Scientist: The target is an ABM domain-containing protein: MSVMVIACYRPKPGKDAELLALMKTHLPTLRAEGLVGEGPALCGRAGDGTFVEVFAWKSQEAIDAAHENPAVQEMWGAYAEVCDYVTIGDLAEAKQMFSPFTPVDLS

The starting nanobody, numbered sequentially, is: EVQLVESGGGLVQPGRSLTLSCAASGFTFSNLYMGWYRQAPGKQRELVAAIRGGSTTYADSVKGRFTISRDNAKNSIYLQMNSLRPEDTALYYCAASESRYGPMVYWGQGTQVTVSS

Predicted starting complex, target first:
């Protein structure tokens, strides 16, 4: 069963460009490793500068496999150097009935 | 503040056993997804074992030799390492996340395991 997730990446000071570059490779890497389906990712930006990405894991087995996958682990390691992970609930936009984010083009 | 503290590392001879412990604090322990990773000098950090909602996962290189376990009363996970080999030499990290849907976000400082004759 596929699992849709909302991932929130708050760039560390001065790391916006590095984070964006990593985000452009995120789904391509996961797809090359067979971990996500063909559905698109949607990306937006919150008023505090946090990037919001909505994507879907192919299955629970795919999520588990990601933790054993060297390419994914390397990519996640690079993320840890340039961002903090926050929850959607930490964003002011999440308190609005329709959460507004500025679109970000990852293609 | 979430904190993970590893212990139990040391120098051991090949074929012997060692138990690593990871004490967790600063969160609701039963909700964490936790695991052990290791990193040898000059190599990428790799997953050794993980425990998620009662399920366990092991790297192929340690299956049958290592066992991860969890004690919610002590807010701890353990790694029982049997039949140790020189290639198991590494810095062993405890890692955790509040979500099973993404990367581990909390990391300990590591405990060294050295397997040498």

All structures and binding outcomes here are computed from models rather than measured.

Would a binder carrying R52V and G102F lose grip on the target?

Colleague: Yes, its predicted grip loosens greatly, and no reliable pose emerges. Valine cannot keep R52's salt bridge to target D64. G102, in CDR3, hydrogen-bonds through its backbone to target H67, where a ring may not fit. Either mutation could be responsible.

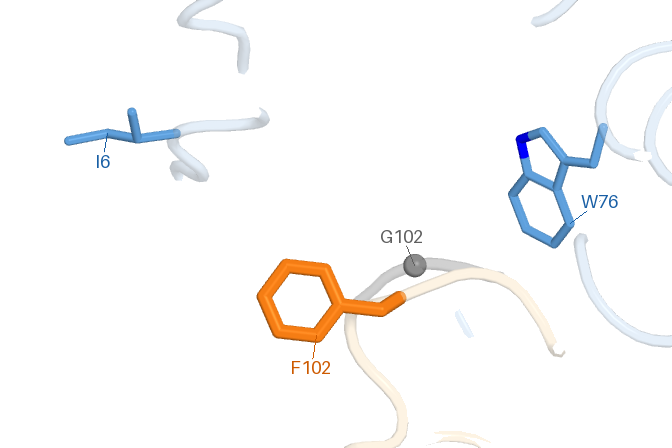
G102F near target I6 and W76, with old side chains gray, new ones orange and target residues blue. The close-ups each come from a single predicted structure, whose polar contacts are dashed; only those that persist from model to model count as bonds in the text.

Scientist: What would you anticipate from T57A, Y101Q and G102A?

Colleague: A steep predicted decline, with no dependable pose. Originally T57 touches target E68, while Y101 rests against target V3, V5 and I63. Glutamine probably suits that hydrophobic patch poorly, though its effect isn't isolated.

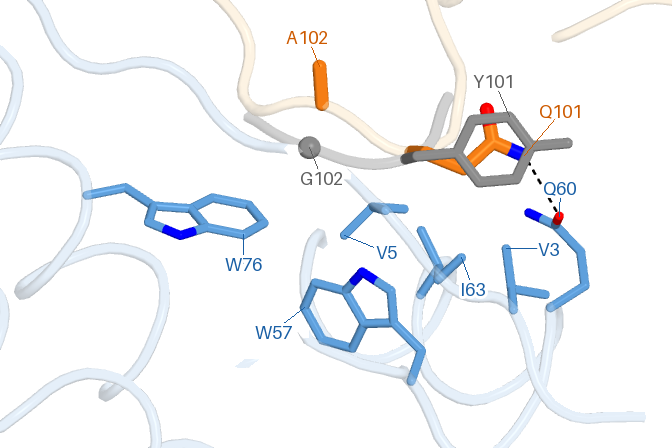
Y101Q and G102A near target V3, V5, I63 and W76.

Scientist: Is T57R predicted to bind more strongly?

Colleague: Yes, and it becomes the current lead. Threonine at this CDR2 position merely touches target E68. Arginine forms a salt bridge with it and lies against target D64, suggesting that a long, positive side chain suits this acidic helical surface.

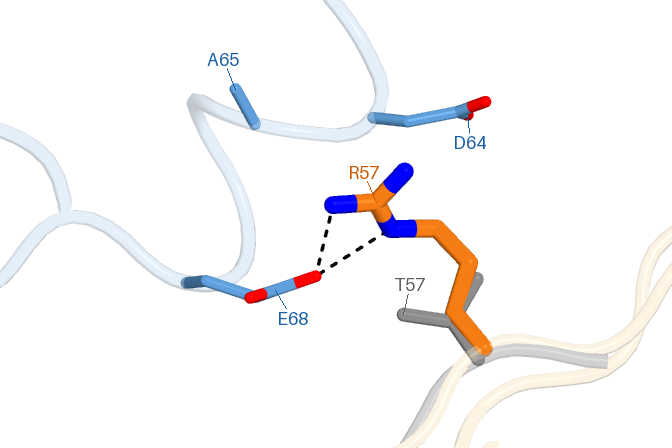
T57R beside target D64, A65 and E68.

Scientist: Would adding Y33I and R57K loosen the grip?

Colleague: Yes, the modelled grip loosens. Lysine keeps the bridge to target E68 but leaves D64, and isoleucine in CDR1 loses tyrosine's contact with target H67. Charge alone apparently cannot make up for the lost packing.

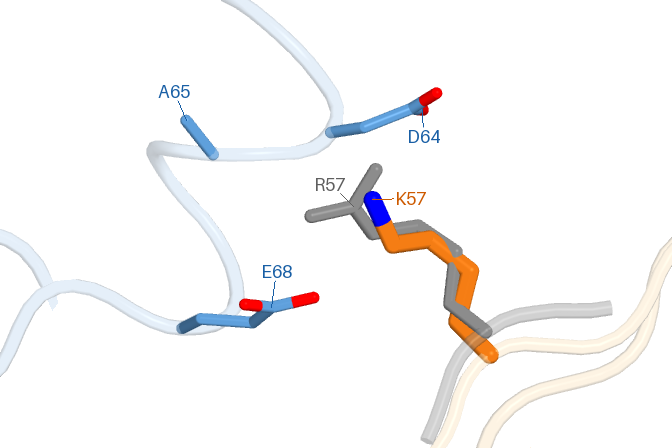
R57K beside target D64, A65 and E68.

Scientist: What do you expect from P103M?

Colleague: A large drop in predicted binding. This CDR3 proline sits against target W76 and Y85, and the mutant has no trustworthy pose. Proline's compact ring probably both fits those aromatics and holds the loop in shape.

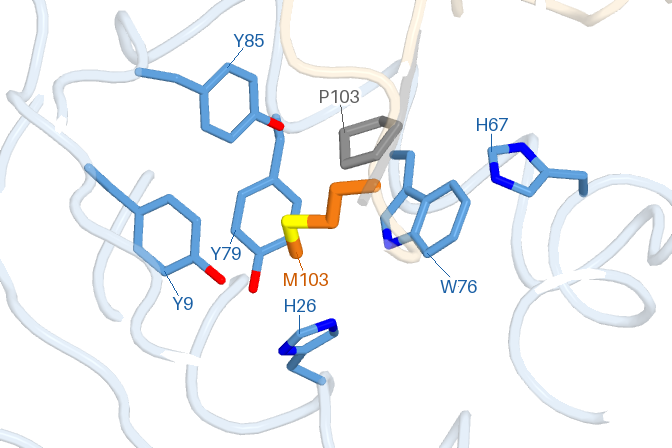
P103M amid target H67, W76, Y79 and Y85.

Scientist: Does combining Y33N, R100Y and Y101D strengthen binding?

Colleague: No, predicted binding is far weaker, with no settled pose. R100 only grazes the target in the current lead, but the other mutations remove rings that meet target H67, V3, V5 and I63. Burying aspartate against hydrophobic residues may be especially costly.

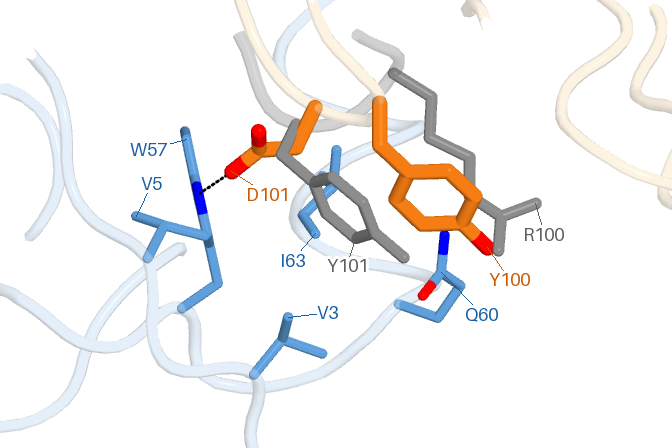
Y101D and R100Y near target V3, V5, Q60 and I63.

Scientist: Would R52T, R100Q and P103N cost it grip?

Colleague: Yes, a great deal in the prediction, and its placement becomes uncertain. Neither arginine has a firm contact in the current lead, so I suspect the loss of proline against target W76 and Y85, consistent with P103M.

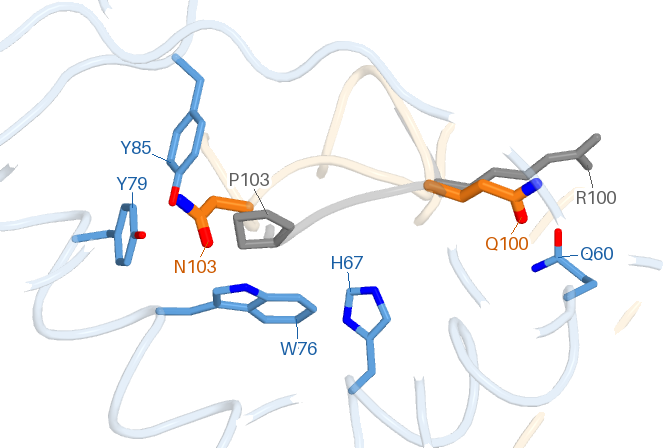
R100Q and P103N, laid onto the earlier pose, near target Q60, W76 and Y85.

Scientist: What outcome would R57V, Y58N and P103V give?

Colleague: A sharp computed decline, without a credible pose. Y58 has no stable contact to lose, but the mutant gives up both the bridge to target E68 and the proline against target W76 and Y85.

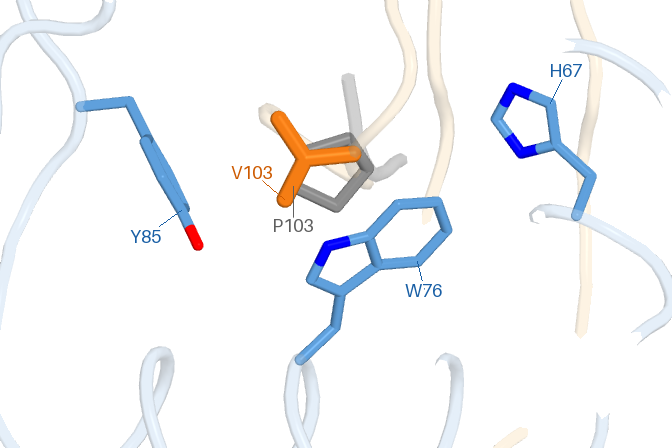
P103V beside target H67, W76 and Y85.

Scientist: Is the mutant with R52Y, R57T and R100F predicted to bind better?

Colleague: No, it appears weaker. F100 gains packing against target Q60, I63, D64 and H67, but T57 only brushes target E68, and position 52 stays unengaged. Losing R57's salt bridge may outweigh the new packing.

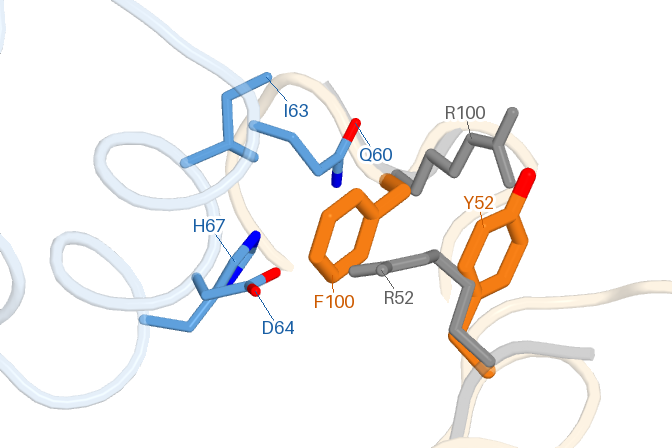
R100F and R52Y near target Q60, I63, D64 and H67.

Scientist: Would N31D with R52Y weaken its hold?

Colleague: No, its predicted hold tightens, and both join R57 in the current lead. Neither position touches the target consistently before or after, so the contacts don't explain the gain.

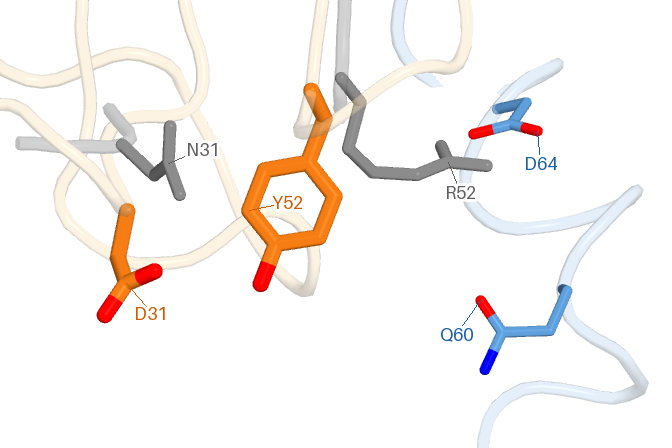
R52Y and N31D with target Q60 and D64.

Scientist: What would you anticipate from Y52W, R57I and V105A?

Colleague: A large predicted decline. W52 finds no lasting contact, isoleucine cannot bridge to target E68, and alanine loses V105's packing against target Y85, presumably being too short. The current lead's salt bridge from R100 to target D64 also disappears.

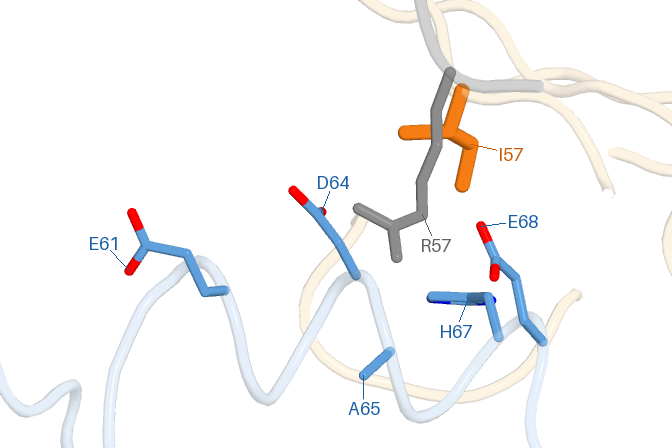
R57I beside target D64, H67 and E68.

Scientist: Does R57V alone bind more strongly?

Colleague: No, it is predicted to bind more weakly. Valine only skims target D64 and E68, apparently lacking both arginine's reach for packing and its charge for the salt bridge.

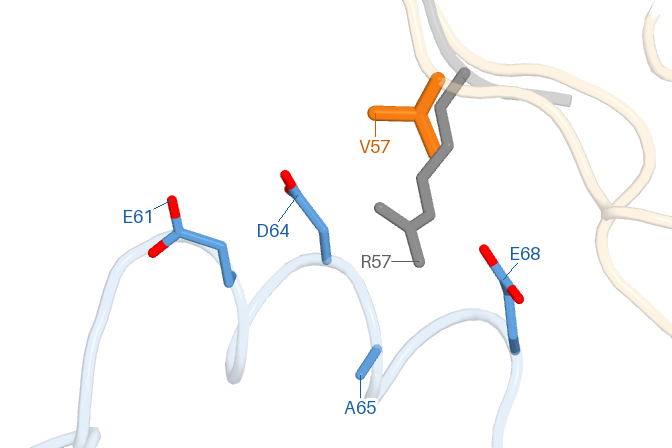
R57V beside target D64, A65 and E68.

Scientist: Would Y33F, R57L and R100K loosen the grip?

Colleague: No, the modelled grip tightens, making this the current lead. F33 stays against target H67, and L57 keeps packing against target D64 without the E68 bridge. K100 trades arginine's bridge to target D64 for hydrogen bonds to target Q60 and, through its backbone, H67. No single mutation can take the credit, but those bridges appear dispensable here.

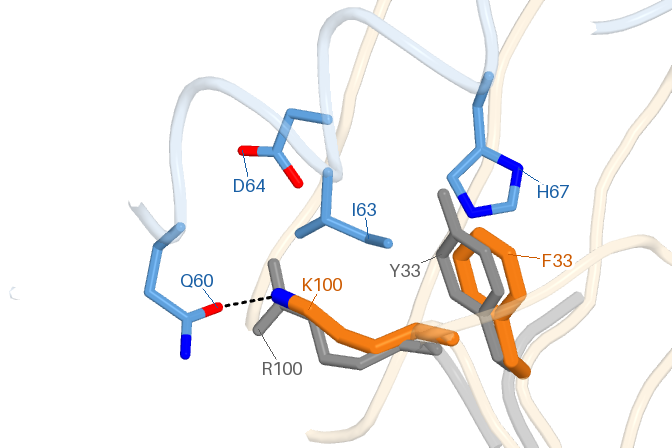
R100K and Y33F near target Q60, I63, D64 and H67.

Scientist: What do you expect from the reversal F33Y?

Colleague: A decline in predicted binding. Both rings meet target H67, so the contacts don't distinguish them. Tyrosine's hydroxyl may be awkward to bury, and this single mutation suggests that F33 contributes to the previous gain.

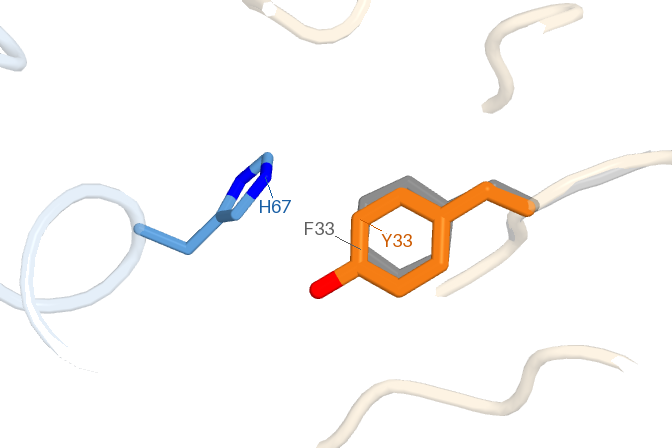
F33Y beside target H67.

Scientist: Is F33R with L57V predicted to bind more strongly?

Colleague: No, far more weakly, with no convincing pose. A flexible, charged side chain replaces the ring against target H67, and valine shortens the reach toward target D64. Both could contribute.

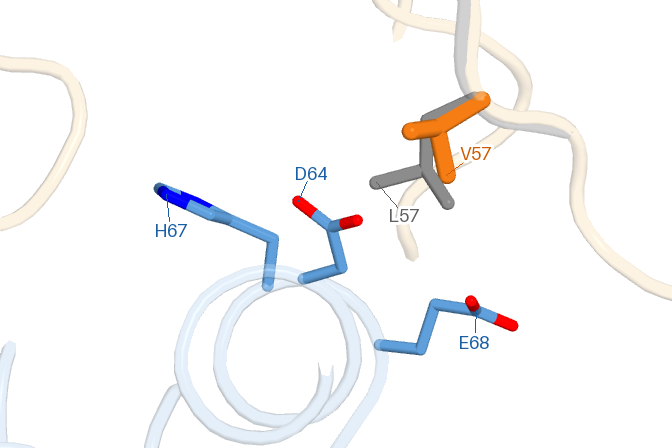
L57V, laid onto the earlier pose, near target D64, H67 and E68.

Scientist: Would L57T lose grip?

Colleague: Yes, its computed grip loosens. Threonine gives up leucine's contact with target D64 and scarcely reaches E68. Since neither side chain is charged, reach seems to matter in its own right.

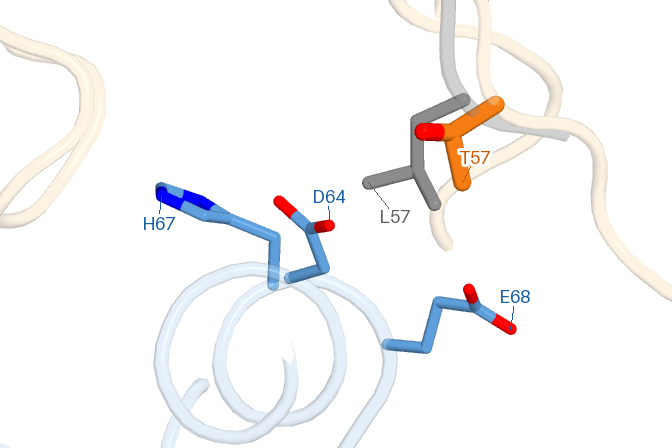
L57T beside target D64, H67 and E68.

Scientist: What if L57T comes with K100R and V105R?

Colleague: Predicted binding falls steeply. T57 shifts its packing to target E68, R100 bridges to target D64 instead of bonding to Q60, and R105 adds a hydrogen bond to target Y85's backbone. Meanwhile, binder Q44 loses target P70. The new polar contacts may not repay the cost of accommodating two arginines.

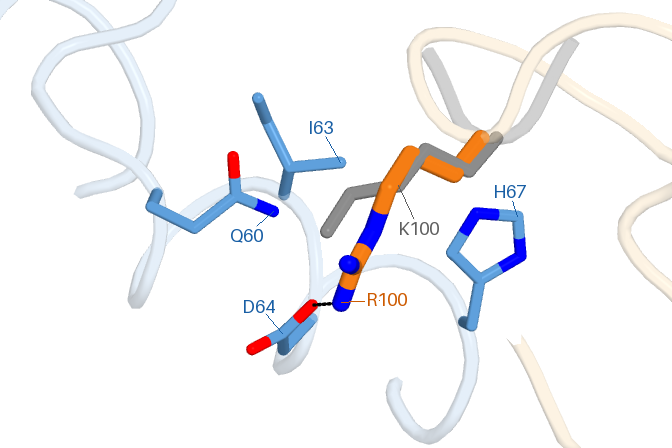
K100R near target Q60, I63, D64 and H67.

Scientist: Do Y52R, L57R and Y58K together strengthen binding?

Colleague: Yes, predicted binding improves, and this becomes the current lead. Unlike the unengaged tyrosine, R52 bridges to target D64 and touches Q60. R57 bridges to target E68 and hydrogen-bonds to D64's backbone, while position 58 still only grazes E68. Binder F33 also gains contact with target I63 and D64. Pairing both acids plausibly helps, though the mutations aren't separated.

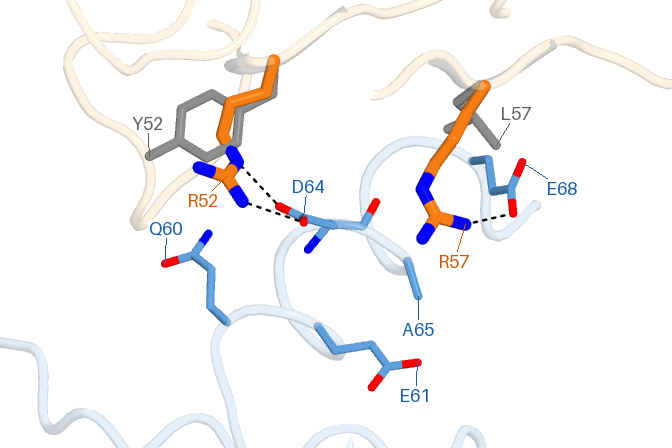
L57R and Y52R near target Q60, D64 and E68, with the old binder laid onto the new pose.

Scientist: Which design ranks highest overall?

Colleague: That mutant, which is predicted to bind far better than the start. It carries N31D, Y33F, T57R, Y58K and R100K, with R52 restored: EVQLVESGGGLVQPGRSLTLSCAASGFTFSDLFMGWYRQAPGKQRELVAAIRGGSTRKADSVKGRFTISRDNAKNSIYLQMNSLRPEDTALYYCAASESKYGPMVYWGQGTQVTVSS

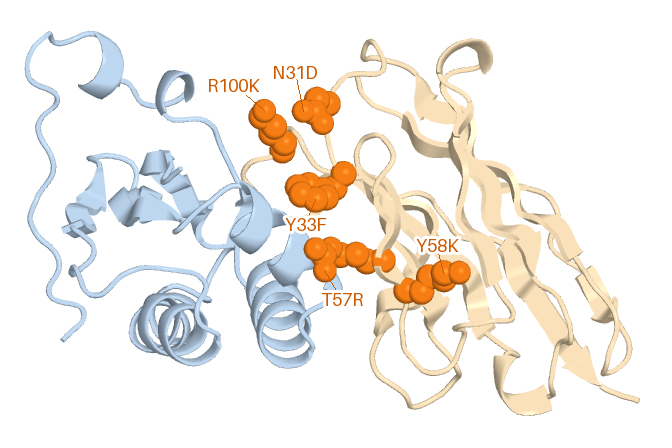
The final complex, with the target pale blue, the binder pale orange and side chains that differ from the start as orange spheres.

Scientist: So what does this target want from a binder?

Colleague: The predictions favor arginines at binder positions 52 and 57, facing target D64 and E68. Leucine is workable at 57, whereas the shorter valine and threonine fare worse. They prefer phenylalanine to tyrosine at 33, against target H67, and the best design has lysine at 100, beside target Q60.

They also favor preserving the binder's CDR3 contacts: Y101 against target V3, G102 bonded to target H67, P103 against target W76 and Y85, and V105 against Y85. The evidence is clearest for P103, since the others change only in combination. Avoid replacing that proline or putting polar side chains in place of the contacting rings, and don't assume that an extra contact means stronger predicted binding.